The target is the ribonuclease P protein component from Polyangiaceae.

Target sequence: MPRQTFTRAQRLRRRPDFLRVQEGGARVTTRHLLILIAPRPDDTTTRLGVVASRKVGCAVQRNRAKRLLREVFRRNVASFPRGVDVVVIVRPGVDELACAELEAEVQAVLPLVRKRASGKPNSSTQADPRNRSGDGRKGGP

Starting antibody Fv: VH: EVQLVESGGGLVQPGGSLRLSCEASEIIFSLNDMNWVRQAPGKGLEWVSIIGTMVSNLYADSVKGRFTISRDNSKNTMYLQMNSLRAEDTAVYYCARYDLLDNEIFWGQGTLVTVSS VL: QSVLTQPPSVSAAPGQKVTISCSGSSSDFEDDMISWYQQLPGTAPKLLIYDNDRRSSGIPDRFSGSKSGTSATLGITGLQTGDEADYYCGTTDANNYGLVFGGGTKLTVL

Folding the sequences together gives this model.
């Protein structure tokens, strides 16, 4: 049985990369997750970063949530958009979920994640190559 | 708890300008969207504009080209510059903070803008 | 492009229960997280319910929210005269992330 492998290179680790996704990413909100997605300019692989605030709980609870999300991502990587950086911010209450419940929550929103990752920036904004204010940071290429 | 206080409302003639301010009592961290929402007398809530960390400044069609949202993080203050005001812009203007992490929305108390000859 | 539809008014006697509906006309409604706001006369809106069914801090448990695929519901039990207000449902727009509101429901407590 082939196994989906999630390598260290598929982890989003550097602060500038987190900030880029947080500043320009499309958003999907679920009951326990905030999912941010931004395109990678020249790569077809997808990376995951997981953030857990102190509102989630103690260090043990936060680390468990991160481990569960990395495992859910590994199992479902083919269903995520290709060539994106994904930042998942866990919200309060995630520590009460079993792995199967968290996986079901992610799977339920993957179609929406794909839709918003491929969608256009807000329709009122027109690309302007002379002026990058308000266009280069939002919606991604 | 973060408190939001709007100011800058008043009486202005059609074609005039006003600048509204929304001051937060505490620093607004990333993962918050700041919104202007207005309510004409006896009417419902109408979204006007948004400024956030993950979205361009955006506007309702009814105000595009006339209104400009901005913010000064050193003063923890959001602004709405309203130009070419029309009678239909008469409303109470609310500042609304959307906390994306908690998925909660918090409201200021509003400031009245009256556009009348 | 979500449009949220609410009844224009509802009424009930003190101590009774009332429900206020909110329905969406788009496929995005099923994916949306619905909030409910109370606006007492002459005051700003106040968050009651977020994430479809979670009460905001300080909101008594006689206020409840629920959502099924095509509609969301605010429930209020043990009605008090102080509950007389306008009630709005709301969500965020999928395209511009701005706030979207229903038309509001006036609750009269007889």
């Amino acid at each position: 049985m082939p196994r989906q492998t999630f390598t260290r290179a598929q982890r989003l680790r550097r602060r500038p990369d987190f900030l880029r996704v947080q500043e320009g990413g499309a958003r999907v909100t679920t009951r326990h997750l905030l999912i941010l997605i931004a395109p990678r300019p020249d790569d077809t692989t997808t990376r995951l970063g997981v953030v857990a605030s102190r509102k989630v709980g103690c260090a043990v609870q936060r680390n468990r949530a991160k481990r569960l999300l990395r495992e859910v991502f590994r199992r479902n990587v083919a269903s995520f958009p290709r060539g994106v950086d994904v930042v998942v911010i866990v919200r309060p209450g995630v520590d009460e979920l079993a792995c199967a419940e968290l996986e079901a929550e992610v799977q339920a929103v993957l179609p929406l994640v794909r839709k918003r990752a491929s969608g256009k920036p807000n329709s009122s904004t027109q690309a302007d190559p002379r002026n990058r204010s308000g266009d280069g940071r939002k919606g991604g290429p | 708890e973060v408190q939001l206080v709007e100011s800058g409302g008043g009486l202005v003639q059609p074609g005039g300008s006003l600048r509204l301010s929304c001051e937060a009592s505490e620093i607004i961290f990333s993962l918050n969207d700041m919104n202007w929402v207005r309510q004409a007398p006896g009417k419902g809530l109408e979204w006007v504009s948004i400024i956030g960390t993950m979205v361009s400044n955006l506007y309702a069609d009814s105000v595009k080209g006339r209104f400009t949202i901005s913010r000064d993080n050193s003063k923890n203050t959001m602004y709405l510059q309203m130009n070419s005001l029309r009678a239909e812009d008469t409303a109470v203007y609310y500042c609304a903070r959307y906390d994306l992490l908690d998925n909660e929305i918090f409201w200021g108390q509003g400031t009245l803008v009256t556009v009348s000859s | 492009q979500s449009v949220l539809t609410q009844p224009p008014s509802v009424s009930a006697a003190p101590g009774q229960k009332v429900t206020i509906s909110c329905s969406g006309s788009s496929s995005d409604f099923e994916d949306d997280m619905i909030s409910w706001y109370q606006q007492l006369p002459g005051t700003a809106p106040k968050l009651l319910i977020y994430d479809n069914d979670r009460r905001s801090s300080g909101i008594p448990d006689r206020f409840s929210g629920s959502k099924s695929g095509t509609s969301a519901t605010l429930g209020i039990t043990g009605l008090q005269t102080g509950d007389e207000a306008d009630y709005y449902c709301g969500t965020t727009d999928a395209n511009n992330y701005g706030l979207v509101f229903g038309g509001g429901t006036k609750l009269t407590v007889l």

Every structure and binding effect described here is predicted by computation, and none has been measured in a laboratory.

The first step makes light-chain D53->E (numbering runs sequentially along each chain), and predicted affinity decreases relative to the reference, the best design so far and at this point the starting one. D53, in CDR-L2, forms a salt bridge with R31 in a target loop. Glutamate keeps the charge but carries it one methylene farther out, which may suit this pairing less well. The variant has no reliable modelled pose, so that explanation is a guess. D53 stays.

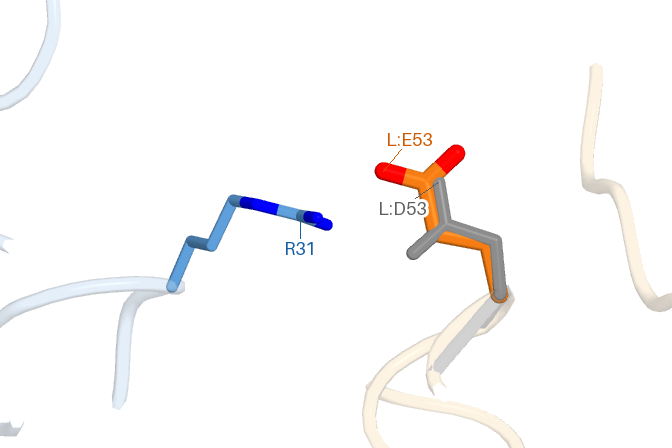
Light-chain D53->E near target R31, laid onto the earlier pose, with the old side chain gray, the new one orange and target residues blue. Throughout, dashed lines are the polar contacts of just the one model drawn; the text goes by what most predictions agree on, which may be fewer bonds.

Heavy-chain G52->D + light-chain R54->G scores below the reference. G52, in CDR-H2, has no consistent contact with the target, while R54, in CDR-L2, lies near the target's R31, one positive charge beside another. Removing that repulsion looks attractive on paper, but glycine also loosens a backbone, and an aspartate at heavy-chain 52 needs room that glycine does not. The variant cannot be placed on the target with confidence, and the two effects cannot be separated. Neither edit is kept.

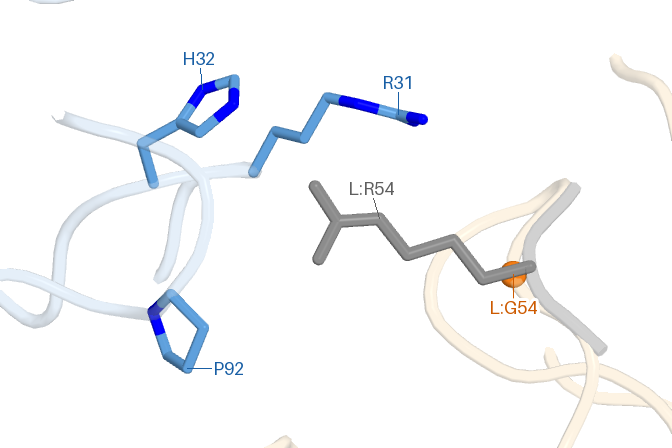
Light-chain R54->G, laid onto the earlier pose, with target R31, H32 and P92.

With heavy-chain L101->I + light-chain Y97->K, predicted affinity increases. In CDR-H3, L101 rests against the target's strand residue I89 and makes a backbone hydrogen bond to R91. Isoleucine preserves both, offering a similar hydrophobic surface with the branch closer to the backbone. In CDR-L3, Y97 lies against the target's R27 and hydrogen-bonds to its backbone, whereas the lysine has no persistent contact. The pose moves somewhat, but these contacts do not explain the gain, and neither edit can claim it alone. Both go into the new reference.

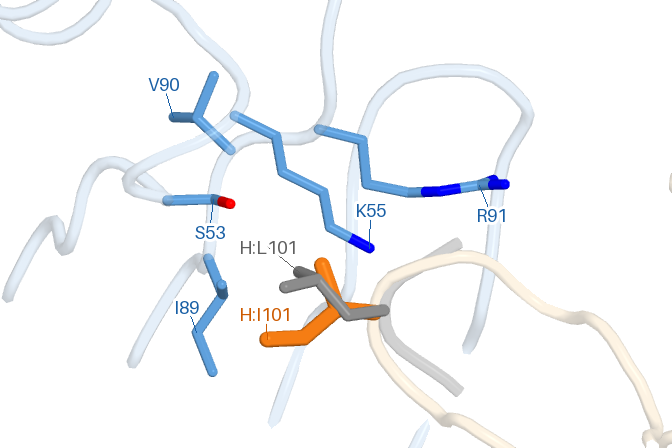
Heavy-chain L101->I among target S53, K55, I89, V90 and R91.

Light-chain A94->L is predicted to be harmless, scoring about level with the reference. The CDR-L3 alanine only grazes the target's R27, while the longer leucine reaches T29 and T30 on the target strand. As the pose adjusts, heavy-chain M54 meets the target's G24, and heavy-chain Y98 and N103 hydrogen-bond to R91. Meanwhile heavy-chain L100 leaves the target's L34, and light-chain R54 moves away from R31. The gains and losses may simply cancel, so a new contact has to be judged together with the rest of the interface. The edit is not carried forward.

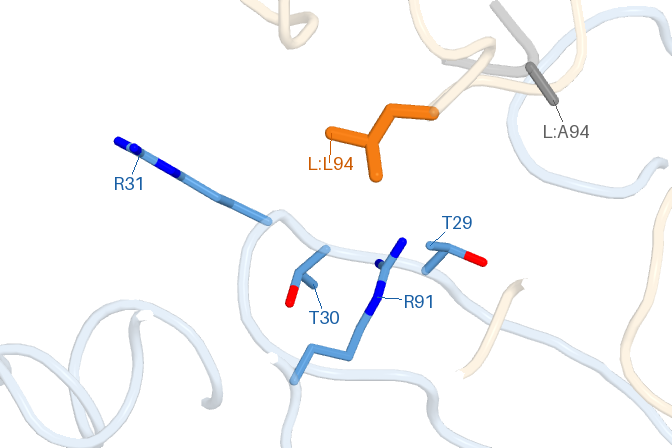
Light-chain A94->L with target T29, T30, R31 and R91, the old binder laid onto the new pose.

The next step, light-chain M33->V, is predicted to destabilize the complex. In the current reference this CDR-L1 methionine sits against the target's T30. Valine makes no lasting contact, and the binder shifts. Both side chains are hydrophobic, so the likely difference is reach: methionine is long and flexible enough to extend to the target, and the short, branched valine is not. M33 remains.

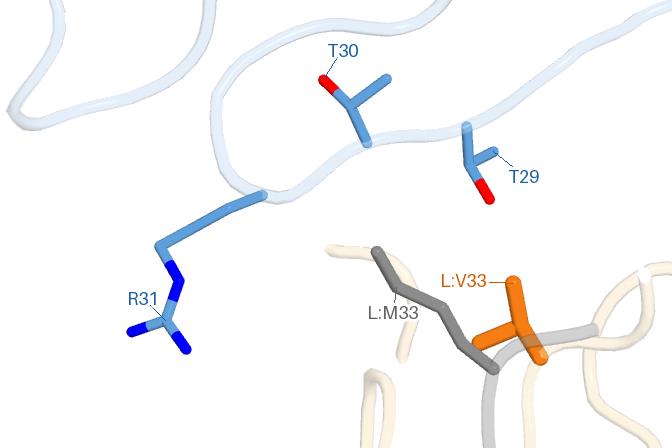
Light-chain M33->V beside target T29, T30 and R31.

Heavy-chain N103->D + light-chain N95->L scores far below the reference. Both asparagines touch the target only lightly, N103 from CDR-H3 at T29 and R91, and N95 from CDR-L3 at R116. The variant yields no trustworthy pose, so contacts cannot account for the large drop. Asparagine often supports a loop's shape through local hydrogen bonds, and either replacement might disturb that, but the step does not show which one matters. Both are discarded.

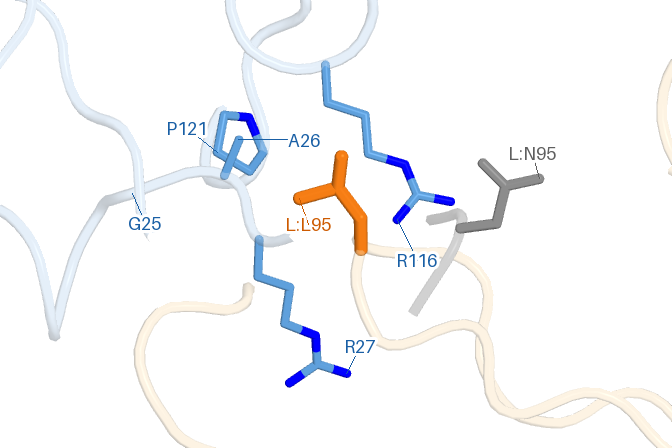
Light-chain N95->L, laid onto the earlier pose, with target G25, A26, R27, R116 and P121.

Light-chain T92->F is predicted to bind more tightly. The CDR-L3 threonine has no regular contact with the target, but the phenylalanine reaches R27. An aromatic ring suits arginine, since it can lie against the aliphatic stem or the flat, charged guanidinium group. The pose also shifts, and light-chain M33 gains contact with the target's T29. The ring's packing is a plausible source of the improvement, perhaps helped by the methionine. F92 joins the reference.

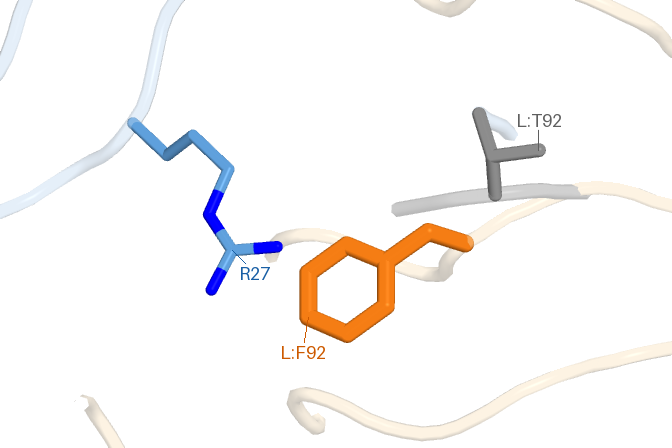
Light-chain T92->F and target R27, the old binder laid onto the new pose.

Predicted affinity decreases with light-chain D32->A. This CDR-L1 aspartate forms a salt bridge with R116 on a target helix, and alanine, short and uncharged, has no stable contact. The loss spreads as the pose moves: light-chain D31 gives up its salt bridge with the target's K115, and light-chain M33 comes off T29. D32 therefore seems to help hold the whole loop against the target as well as pairing with R116. The aspartate is retained.

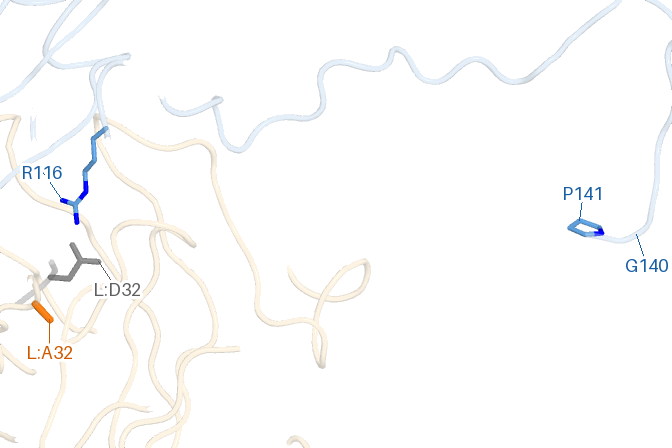
Light-chain D32->A with target R116, G140 and P141.

Light-chain R54->T is predicted to be harmful. The edit removes the positive charge next to the target's R31, leaving a threonine that only brushes that residue in a shifted pose. Charge alone would suggest a benefit. However, arginines can stack against each other, and the long side chain may offer packing or loop support that outweighs the repulsion. That reading also fits the earlier glycine variant, although a second edit clouds that result. R54 stays in place.

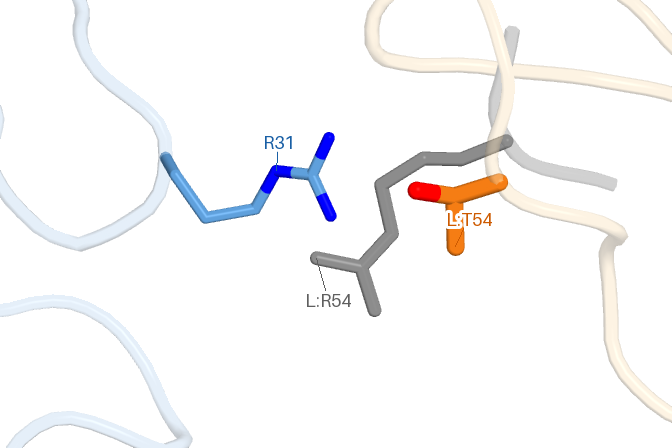
Light-chain R54->T next to target R31.

Heavy-chain Y98->H scores above the reference. The CDR-H3 tyrosine makes only a glancing contact with the target's R27, and the smaller histidine makes no steady one. With the accompanying shift, heavy-chain M54 loses the target's Q22 and heavy-chain L100 loses L34. These changes do not explain the improvement. A smaller ring at the base of the loop might let CDR-H3 or the two chains settle differently, but that is speculation. H98 becomes part of the reference.

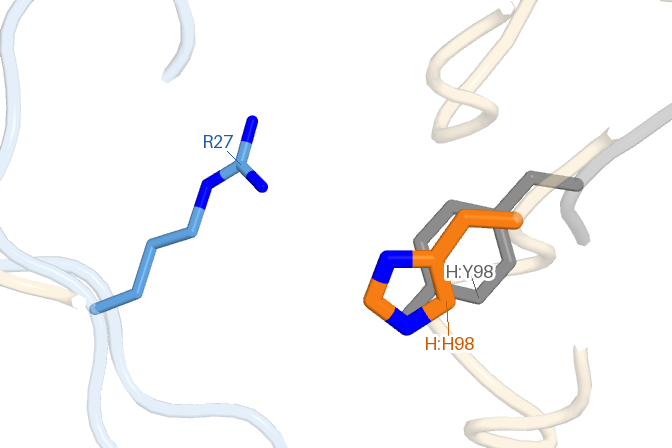
Heavy-chain Y98->H near target R27.

Heavy-chain L31->F leaves predicted affinity essentially unchanged. The CDR-H1 leucine lies against the target's Q22 and I89. Phenylalanine keeps those contacts and extends to the target's V51, while a shift in pose returns heavy-chain M54 to Q22. There is evidently room for a larger hydrophobic group in the model, but filling it brings no clear reward. The reference keeps L31.

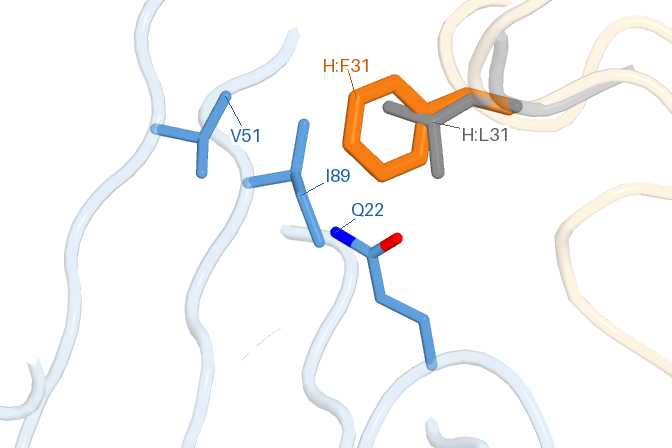
Heavy-chain L31->F with target Q22, V51 and I89.

Heavy-chain Y59->F scores about the same as the reference. The edit removes a hydroxyl from a CDR-H2 ring, and neither version engages the target consistently. Although the pose moves somewhat, the hydroxyl appears to matter little to the modelled interface. The edit is set aside.

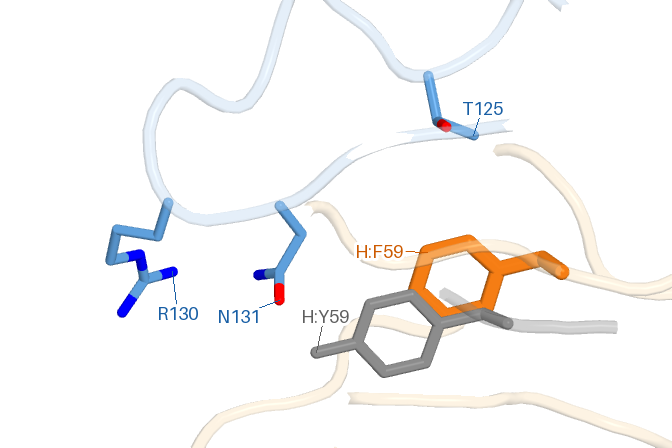
Heavy-chain Y59->F with target T125, R130 and N131.

With light-chain D51->Q, the antibody is predicted to bind much more weakly. D51, in CDR-L2, forms a salt bridge with the target's loop residue R91. Glutamine is longer and neutral, and it only skims the target's R31, R91 and P92, with the binder now in a different pose. It can still make hydrogen bonds, but it cannot balance an arginine's charge. Since the CDR-H3 backbone also holds R91, this salt bridge probably helps both chains converge on one anchor and so sets the orientation. D51 is kept.

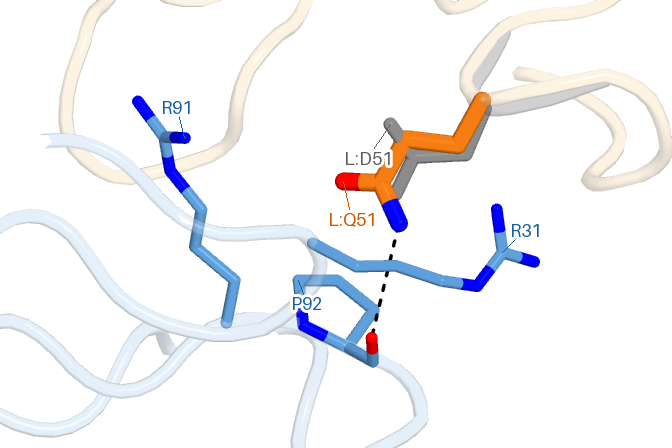
Light-chain D51->Q with target R31, R91 and P92, the old binder laid onto the new pose.

Heavy-chain I51->V is predicted to be neutral. This CDR-H2 position has no sustained contact with the target before or after it loses a methyl group. The pose shifts and heavy-chain M54 regains the target's Q22, again without a clear benefit, which suggests that this contact counts for little. The reference is unchanged.

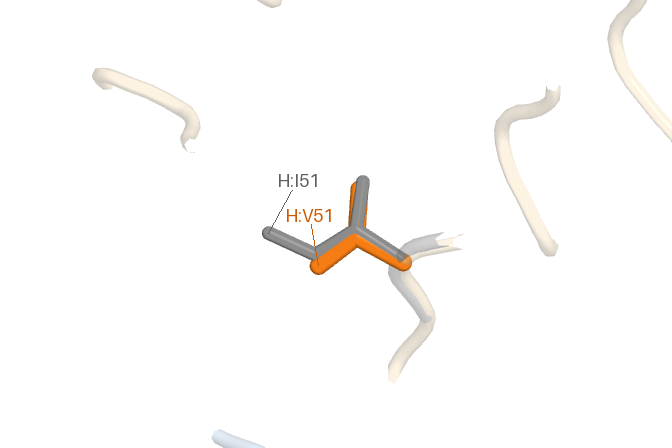
Heavy-chain I51->V, the old binder laid onto the new pose, with no target residue close enough to be drawn.

Heavy-chain L31->N makes no clear difference to predicted affinity. The polar asparagine keeps only a faint touch on the target's Q22 and I89, where leucine sits snugly. In the adjusted pose, heavy-chain M54 contacts Q22 and light-chain A94 contacts the target's R116, which may compensate. Since leucine, phenylalanine and asparagine all score alike, packing at this position seems not to be decisive. The edit is not adopted.

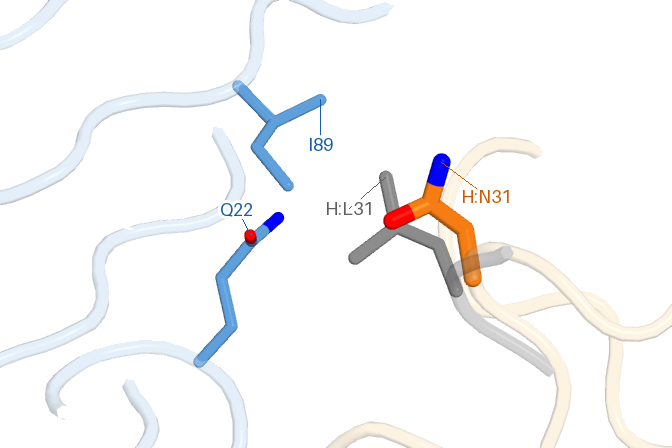
Heavy-chain L31->N with target Q22 and I89, the old binder laid onto the new pose.

The best design overall carries heavy-chain Y98->H + L101->I and light-chain T92->F + Y97->K. It scores far above the starting design, and its interface is predicted with confidence.

Final antibody Fv: VH: EVQLVESGGGLVQPGGSLRLSCEASEIIFSLNDMNWVRQAPGKGLEWVSIIGTMVSNLYADSVKGRFTISRDNSKNTMYLQMNSLRAEDTAVYYCARHDLIDNEIFWGQGTLVTVSS VL: QSVLTQPPSVSAAPGQKVTISCSGSSSDFEDDMISWYQQLPGTAPKLLIYDNDRRSSGIPDRFSGSKSGTSATLGITGLQTGDEADYYCGTFDANNKGLVFGGGTKLTVL

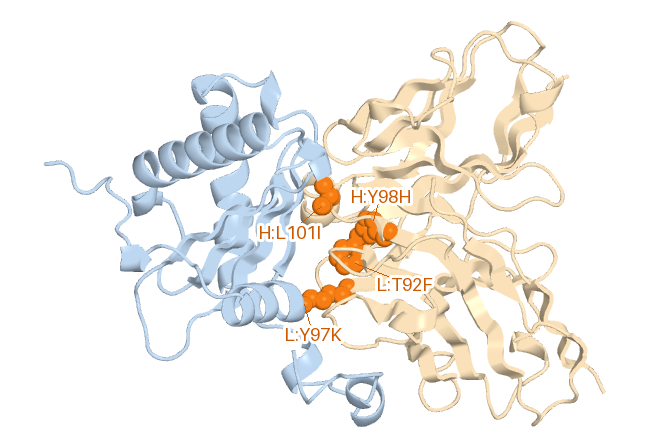
The whole final complex, with the target pale blue, the binder pale orange and side chains that differ from the start shown as orange spheres.

Against this strongly basic surface, the predictions favor well-placed aspartates. The clearest case is light-chain D51 at the target's R91, followed by light-chain D32 at R116. In the final model, light-chain D28 and D31 also pair with the target's K115, heavy-chain D99 and D102 with K55, and heavy-chain D33 with R27, though none of these is tested by an edit.

The predictions also favor packing along the target's strands: an aromatic ring at light-chain 92 against R27, and a long, flexible hydrophobic side chain at light-chain 33 against T29 and T30. In the final model, heavy-chain L100 also lies on R27, and heavy-chain I101 covers I89 while its backbone and that of D102 hydrogen-bond to R91. Histidine is preferred to tyrosine at heavy-chain 98 for reasons the contacts leave open, and heavy-chain 31, 51 and 59 tolerate the replacements tried.

The predictions argue against neutralizing light-chain D51 or D32, shortening light-chain M33, lengthening light-chain D53 to glutamate, and combining heavy-chain N103->D with light-chain N95->L. They also favor keeping light-chain R54, despite the like charge of the target's R31 beside it.